How does a binder cover exposed hydrocarbon while satisfying the charged and polar groups beside it? This mostly helical site on malonate decarboxylase acyl carrier protein presents that problem, with valine, phenylalanine, proline and methionine lying among arginine, glutamate, histidine and threonine.

The target sequence: MESFLFTHPATKSIDRPAHVGVVGSGDLEIILEPNDQATVEVSIRTHVTGHKATWEAVIKRFFEQHDIAANVKINDFGATPGMVAMRLAQAVEVSSYD

The starting design, a minibinder of 65 residues that meets the site with two helices: DDSEDEERMFEIMKLMVEDALDQLREELKNGDGSPEEIIEKVASQLIQDMATYYKIRLKIRLQRQ

Backbone model:
């Protein structure tokens, strides 16, 4: 098991917390919570080791294109990068009133 | 609207492709298995993820109608 912390500058707060995904093989759980910082702070707990560089690239790519200021908790059970992108997109959508 | 939703869908799919290329680079460098096996695995995962995402977006669109 590995844990990582990534941060990225952000300017726009989220409208509400979001909780998406499931605890299950090949999937991930994502929790978004509002913060009072000008950052997105991404903490990752993963059961699959040895992919830090890929996690960093995936997270950076997503948040360069999605400006949200939030604390993001990811609990990963072996998701593919595509599943990560899909769940992050879902979480951002859920966190907005419209 | 459907146009905005479709645009968002393809933007996410573009991210999926770029993310898969990062996975591929990492696994070709550090992974177990032949390059052919690694490429086939990553491509299969990408295709499945894109199909799953498309089906989810289509289902949501049909439910709004």
């Amino acid at each position: 098991m590995e844990s990582f912390l990534f941060t990225h500058p952000a300017t726009k707060s989220i409208d509400r917390p979001a909780h998406v995904g499931v605890v299950g093989s090949g999937d991930l759980e994502i929790i978004l919570e509002p913060n009072d910082q000008a950052t997105v702070e991404v903490s990752i707990r993963t059961h699959v080791t040895g992919h830090k560089a890929t996690w960093e690239a995936v997270i950076k790519r997503f948040f360069e294109q999605h400006d949200i200021a939030a604390n993001v908790k990811i609990n990963d059970f072996g998701a593919t990068p595509g599943m990560v992108a899909m769940r992050l997109a879902q979480a951002v959508e859920v966190s907005s009133y419209d | 609207d459907d146009s905005e939703d479709e645009e968002r869908m393809f933007e996410i799919m573009k991210l999926m492709v770029e993310d898969a290329l990062d996975q591929l680079r990492e696994e070709l460098k550090n992974g177990d298995g032949s390059p052919e096996e690694i490429i086939e695995k990553v491509a299969s995962q990408l295709i499945q993820d894109m199909a799953t995402y498309y089906k989810i977006r289509l289902k949501i669109r049909l439910q709004r109608q």

All structures here are computed, and every change in binding reflects a model's assessment of the interface, not a measurement. Each step mutates the parent, meaning the best binder so far.

## Step 1: Leu15Tyr

Problem: Leu15, in the binder's first helix, rests against target Arg61 and Phe62. Does Leu15Tyr help, hurt or make no difference?

Solution: It hurts predicted binding badly, and the parent stays. The variant cannot be placed reliably on the target. A larger ring with a polar tip may not fit leucine's space.

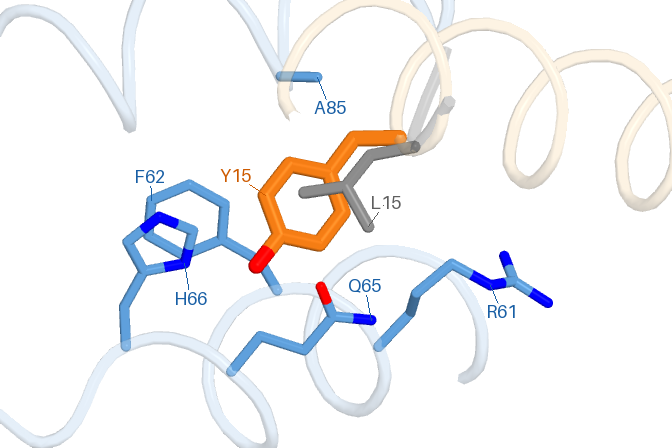
Leu15Tyr laid onto the parent's pose, with the old side chain gray, the new one orange, and target residues including Arg61 and Phe62 blue. These views use one predicted model apiece and draw its polar contacts as dashes; the text follows the consensus of the predictions, so the two can differ.

## Step 2: Asp19Gln

Problem: Asp19, in the first helix, touches target Val58 and forms a salt bridge with Arg61. Is Asp19Gln likely to make the binder stickier?

Solution: No, likely far less sticky. Glutamine hydrogen-bonds to the backbone of target Val58 and touches Val58, Arg61, Pro81 and Ala85, but the salt bridge is gone. Extra contact apparently cannot replace the charge pair.

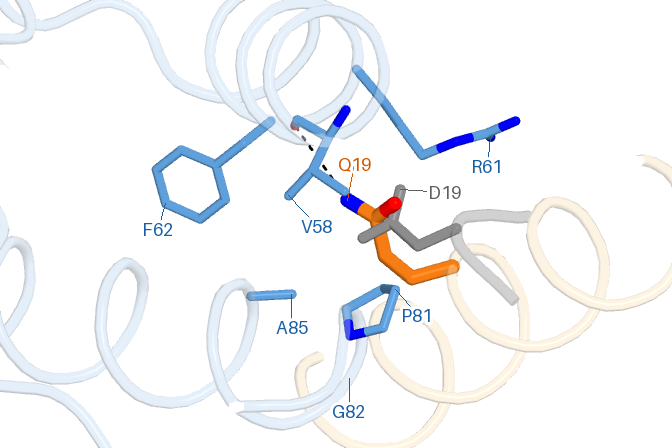
Asp19Gln beside target Val58, Arg61, Pro81 and Ala85.

## Step 3: Asp22Leu/Asp49Ala

Problem: Binder Asp22 touches target Ala57 and pairs with Arg61. On the binder's second helix, Asp49 hydrogen-bonds to target Thr80 and lies against Gly82. Any binding benefit from Asp22Leu/Asp49Ala?

Solution: None, the pair is a large predicted liability. No dependable complex emerges. Neither replacement can make the old polar interactions, so either could be responsible.

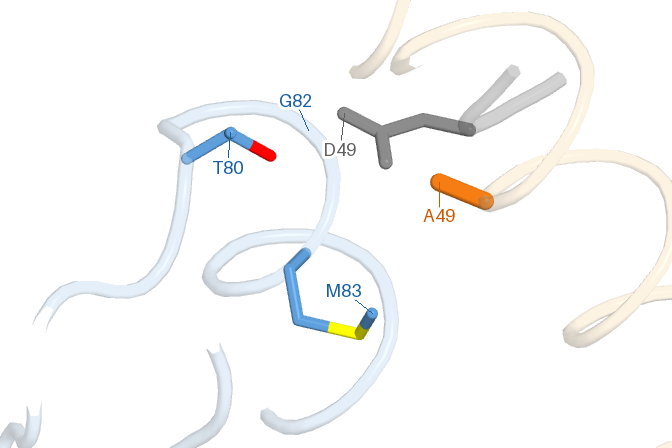
Asp49Ala near target Thr80, Gly82 and Met83.

## Step 4: Gln45Tyr/Asp49Tyr

Problem: Gln45, in the second helix, leans on target Thr80, the hydrogen-bond partner of binder Asp49. Is Gln45Tyr/Asp49Tyr helpful, harmful or neutral?

Solution: Very harmful, the model predicts, and the binding geometry becomes uncertain. Two bulky rings may crowd the region around target Thr80, though their effects cannot be separated.

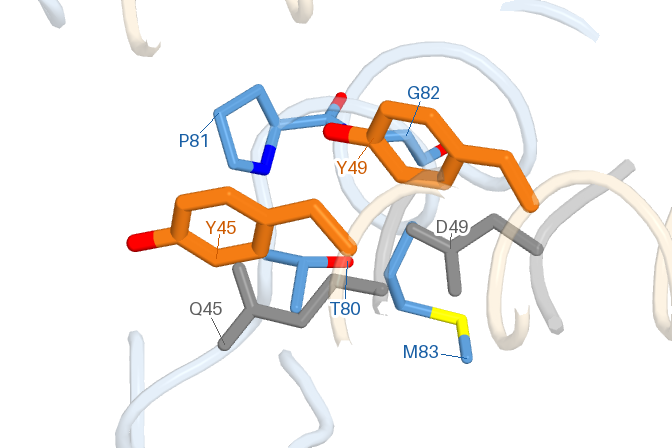
Gln45Tyr/Asp49Tyr laid onto the parent's pose near target Thr80, Pro81 and Gly82.

## Step 5: Asp19Thr

Problem: The parent still has Asp19 against target Val58 and paired with Arg61. Should Asp19Thr make it stickier?

Solution: No, it is expected to be much less sticky. Threonine touches target Val58, Pro81 and Ala85, while binder Leu15 trades target Arg61 for Ala85. Neutral side chains of different shapes have now fared alike, which points to the missing charge.

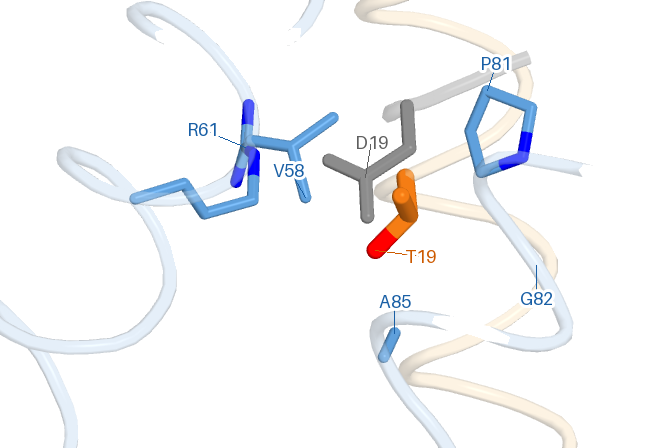
Asp19Thr among target Val58, Arg61, Pro81 and Ala85.

## Step 6: Gln23Phe/Glu26Leu

Problem: In the first helix, Gln23 meets target Pro81, while Glu26 lies against target His51 and hydrogen-bonds to it and Thr54. Does binding gain from Gln23Phe/Glu26Leu?

Solution: No, the pair is a predicted liability. Phenylalanine keeps the contact with target Pro81, but leucine only grazes Thr54. The lost hydrogen bonds are a plausible cause, although this step isolates neither mutation.

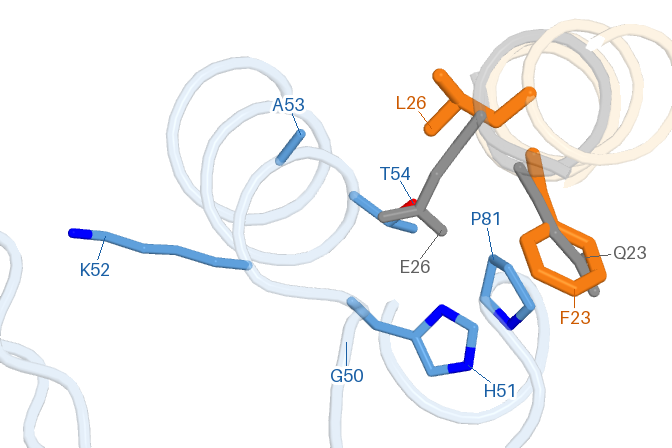
Gln23Phe/Glu26Leu with target His51, Thr54 and Pro81.

## Step 7: Gln23Leu

Problem: Binder Gln23 holds a polar side chain against target Pro81. How does Gln23Leu rate: helps, hurts or neutral?

Solution: It helps predicted binding, and this variant becomes the parent. Leucine touches the same proline, whose hydrocarbon ring probably suits a nonpolar partner better than an amide. Elsewhere, binder Asp5 no longer sits near the like charge of target Glu93, which may contribute.

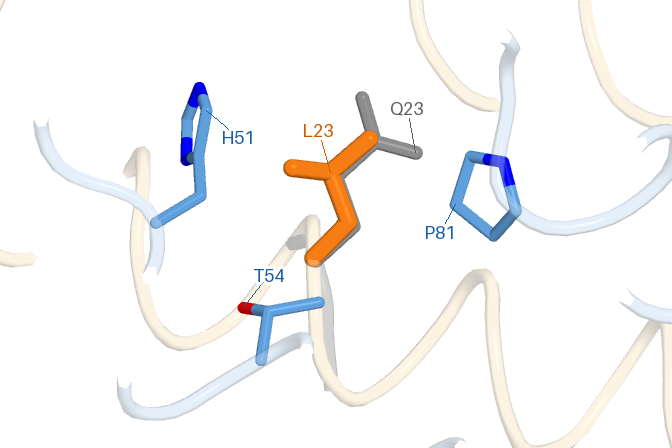
Gln23Leu beside target Pro81, His51 and Thr54.

## Step 8: Met16Arg

Problem: Met16, in the first helix, lies across target Gly82 and Met86. Is Met16Arg likely to tighten the binder's hold?

Solution: No, the predicted hold is far weaker, with no trustworthy placement. Arginine probably brings a charge onto a surface that offers nothing to compensate for the water it must shed.

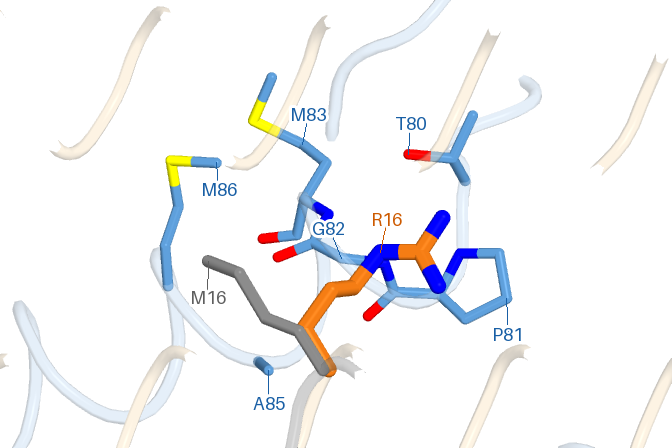
Met16Arg laid onto the parent's pose near target Gly82 and Met86.

## Step 9: Ile12Met/Lys59Ala

Problem: Binder Ile12, in the first helix, touches target Ala89, while binder Lys59, in the second, has no steady partner on the target. Any benefit from Ile12Met/Lys59Ala?

Solution: None, modelled binding suffers greatly. The complex is too uncertain to interpret. Isoleucine's compact branch may fit better than flexible methionine, but losing the lysine could also matter.

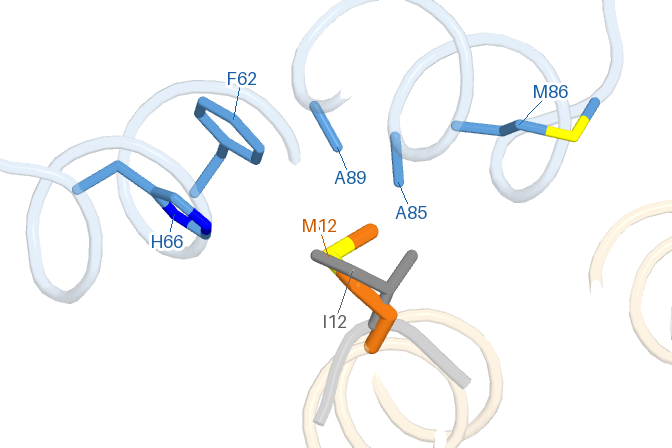
Ile12Met near target Ala85, Met86 and Ala89.

## Step 10: Asp19Val/Leu23Lys

Problem: Binder Asp19 meets target Val58 and Arg61, and binder Leu23 covers target Pro81. Does Asp19Val/Leu23Lys help, hurt or leave binding alone?

Solution: It hurts severely in the prediction. Valine touches target Val58 and Pro81 without a salt bridge, and lysine leaves the proline to brush target His51. Binder Glu26 also loses its hold on that histidine. Either mutation could account for the decline.

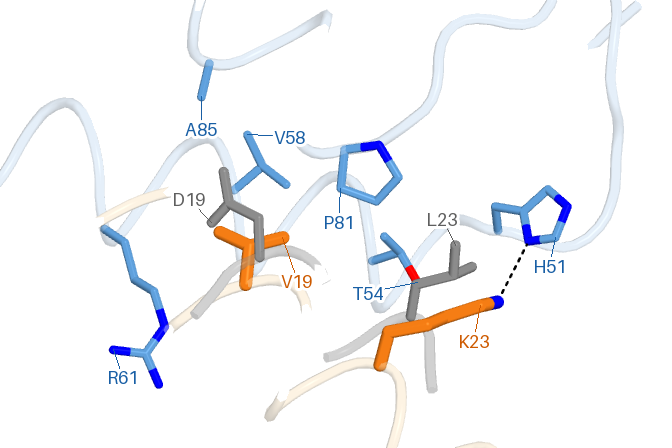
Asp19Val/Leu23Lys with target His51, Val58, Arg61 and Pro81.

## Step 11: Met16Phe/Thr52Val

Problem: Binder Met16 touches target Gly82 and Met86, and binder Thr52 reaches that same Met86 from the second helix. Is Met16Phe/Thr52Val likely to be stickier?

Solution: No, likely much less sticky, and the model settles on no convincing arrangement. A rigid ring may fit poorly where methionine can bend, or threonine's hydroxyl may be missed.

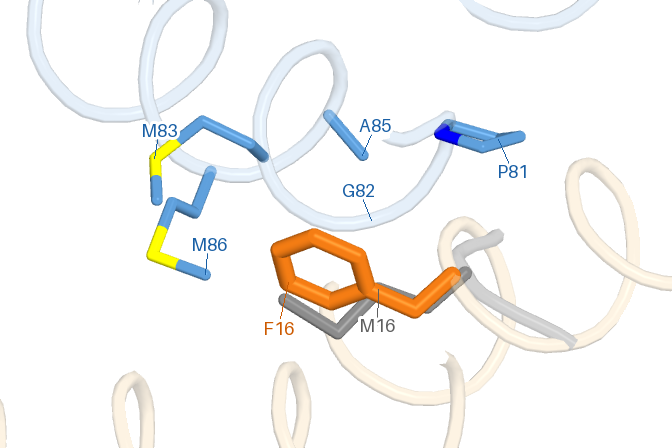
Met16Phe laid onto the parent's pose beside target Gly82, Ala85 and Met86.

## Step 12: Glu18Asn

Problem: Glu18, in the first helix, lies along target Arg61 and forms a salt bridge with it. Does Glu18Asn offer a binding benefit?

Solution: None, it carries a heavy predicted cost. Its contacts cannot be read with confidence. Asparagine is both shorter and uncharged, and less negative charge beside the arginine is a plausible explanation.

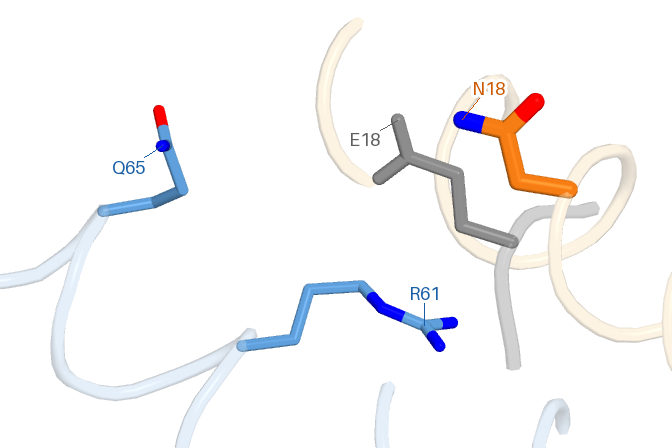
Glu18Asn with target Arg61 and Gln65.

## Step 13: Ile12Phe

Problem: Binder Ile12 sits against the small target residue Ala89. Is Ile12Phe a help, a hindrance or neither?

Solution: A major hindrance to computed binding, leaving the binder's position unresolved. Alanine lets a neighboring helix approach closely, so there may be too little room for an aromatic ring.

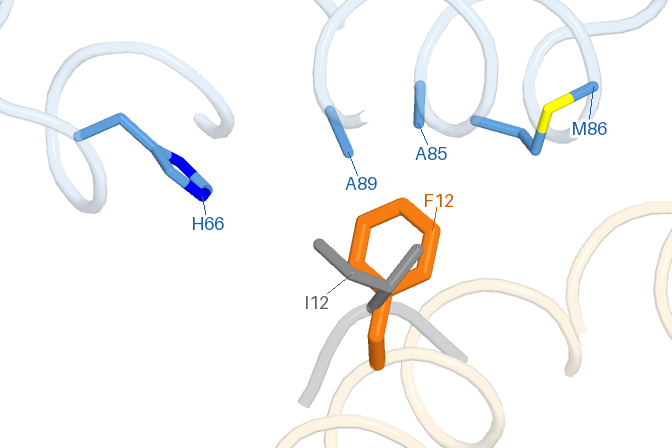
Ile12Phe near target His66, Met86 and Ala89.

## Step 14: Asp1Ser/Gln63Ala

Problem: Neither Asp1, at the binder's amino terminus, nor Gln63, late in its second helix, steadily touches the target. Is Asp1Ser/Gln63Ala likely to make it stickier?

Solution: Yes, likely stickier, and both mutations join Leu23 in the parent. Neither new residue makes steady contact, so the contacts do not explain the gain. Alanine may favor the helix, or reduced negative charge may help, but neither mutation can be credited alone.

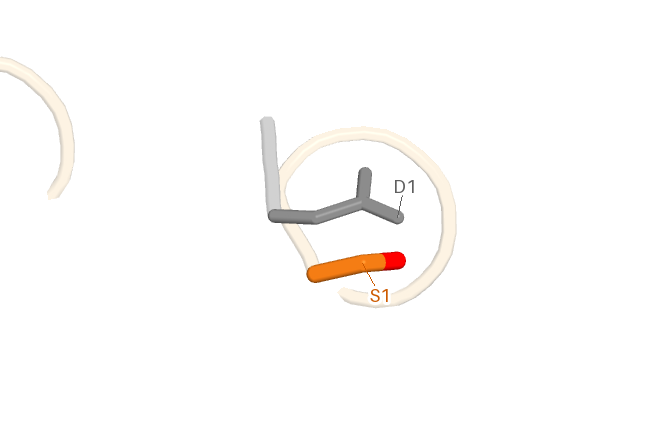
Asp1Ser, with no target residue close enough to draw.

## Step 15: Ile12Phe in the new parent

Problem: The binder's ends have changed, and Ile12 still touches target Ala89. Any benefit from Ile12Phe now?

Solution: None, it remains a large predicted liability, again without a reliable docking arrangement. Distant mutations presumably do nothing to relieve local crowding.

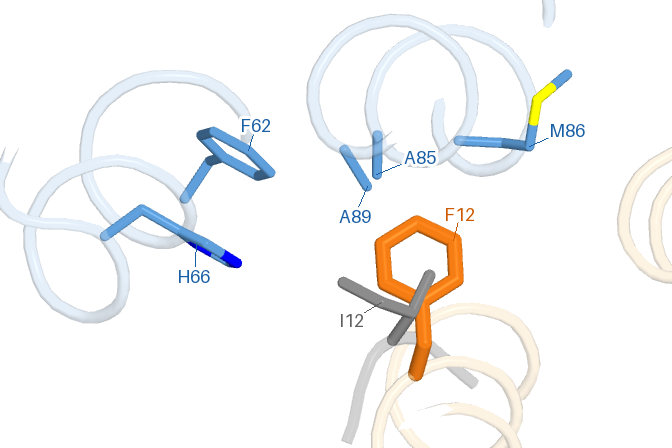
Ile12Phe with target Phe62, His66 and Ala89.

## Step 16: Asp49Leu

Problem: In this parent, Asp49 hydrogen-bonds to target Thr80 and touches Gly82 and Met86. Does Asp49Leu help, hurt or change nothing?

Solution: It sharply hurts predicted binding, and no well-defined complex results. Leucine's side chain cannot accept a hydrogen bond. A need for aspartate's small polar group would also fit the paired mutations that put alanine or tyrosine here.

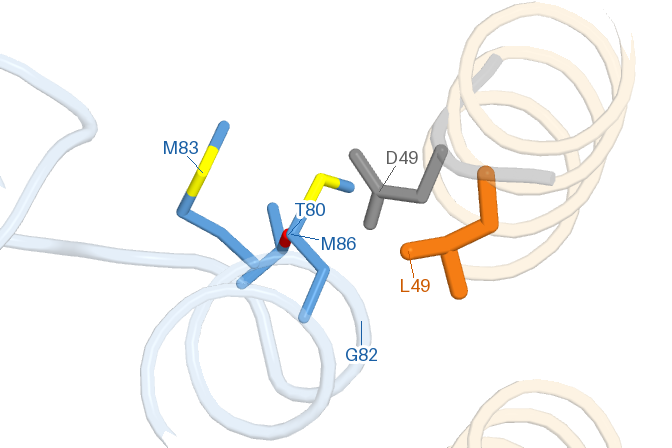
Asp49Leu laid onto the parent's pose near target Thr80, Gly82 and Met86.

## Step 17: Ile12Phe/Thr52Lys

Problem: Binder Ile12 and Thr52 touch target Ala89 and Met86, respectively. Should Ile12Phe/Thr52Lys give a stickier binder?

Solution: No, it is predicted to be far less sticky, with its placement in doubt. Ile12Phe alone is enough for a large loss, so we learn only that lysine does not rescue it.

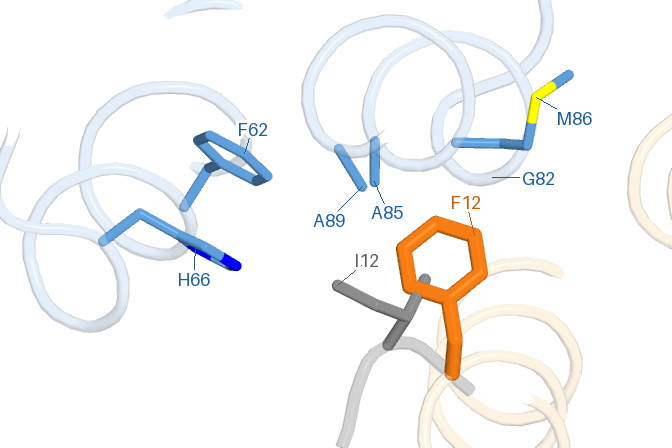
Ile12Phe among target Phe62, Ala85, Met86 and Ala89.

## Step 18: Glu26Leu

Problem: Binder Glu26 hydrogen-bonds to target His51 and Thr54. Is anything gained from Glu26Leu by itself?

Solution: Nothing, the predicted loss is large. Leucine makes only glancing contact with target Thr54, and the hydrogen bonds disappear. Binder Arg8 gains a salt bridge to target Glu93, and binder Ile56 meets target Met86 as binder Asp49 leaves it. These shifts apparently cannot make up for glutamate's polar contacts.

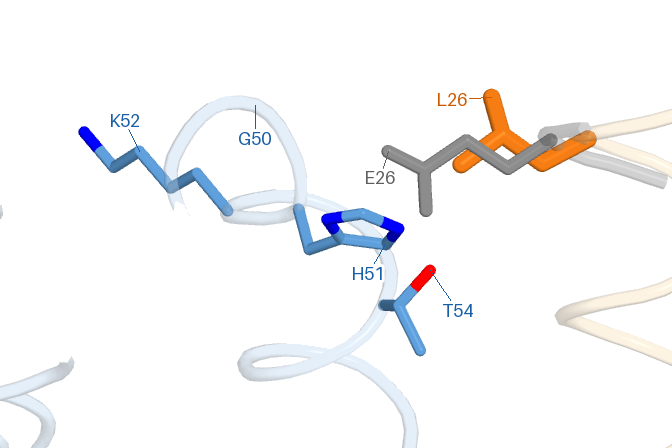
Glu26Leu beside target His51 and Thr54.

## Step 19: Glu18Asp

Problem: Binder Glu18 still touches target Arg61 and pairs with its charge. Is Glu18Asp helpful, harmful or neutral?

Solution: About neutral in the prediction, so the parent keeps glutamate. Aspartate touches the arginine without forming the salt bridge. Since similarly sized asparagine fares far worse, nearby negative charge may matter more than that particular bridge.

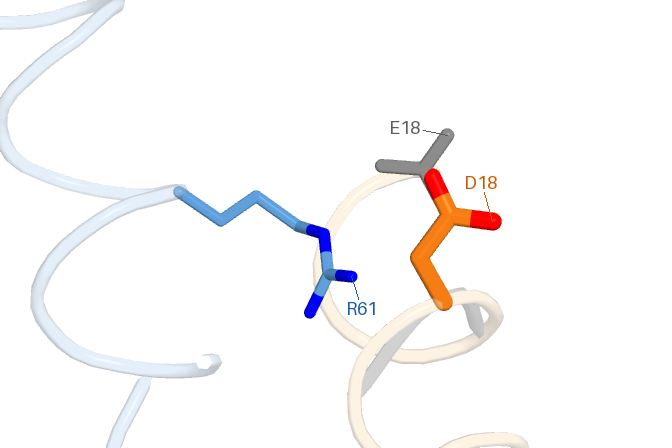
Glu18Asp beside target Arg61.

## What this target wants

The best design carries Asp1Ser/Gln23Leu/Gln63Ala and is predicted to bind better than the start, with a confidently modelled interface.

Its sequence: SDSEDEERMFEIMKLMVEDALDLLREELKNGDGSPEEIIEKVASQLIQDMATYYKIRLKIRLARQ

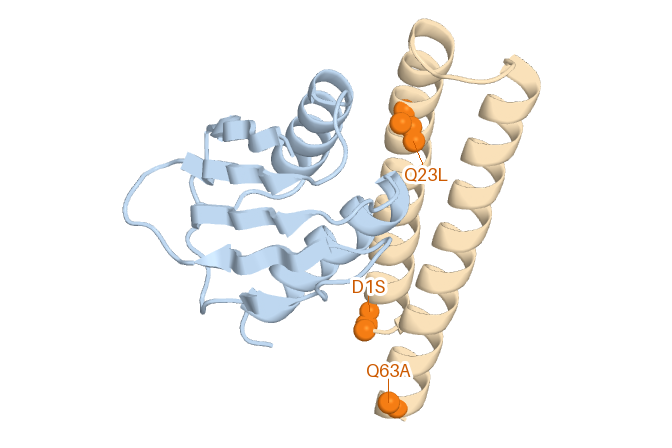
The whole final complex, with the target pale blue, the binder pale orange and the side chains that differ from the start as orange spheres.

The predictions favor negative charge around target Arg61, supplied by binder Glu18, Asp19 and Asp22. Position 18 accepts either acid, while every neutral replacement tried at 19 fares poorly. Asp22 changes only in a pair, so its own importance is less certain. They also favor hydrogen-bonding acids over leucine at binder Glu26, facing target His51 and Thr54, and at binder Asp49, facing target Thr80.

For the nonpolar surface, the predictions favor medium-sized hydrophobic side chains on the binder: Ile12 against target Ala89, Leu15 against target Arg61 and Phe62, Met16 across target Gly82 and Met86, and Leu23 on target Pro81. The binder's second helix adds Gln45 against target Thr80, Thr52 and Tyr53 against target Met86, and Arg57 paired with target Glu93, though none of these is tested alone.

The changes to avoid appear to be aromatic bulk at binder positions 12 and 15, positive charge at 16, and trading an interface acid for more hydrocarbon contact. The predictions favor a binder that keeps its polar partners satisfied and places modest hydrophobic side chains where the target is already nonpolar.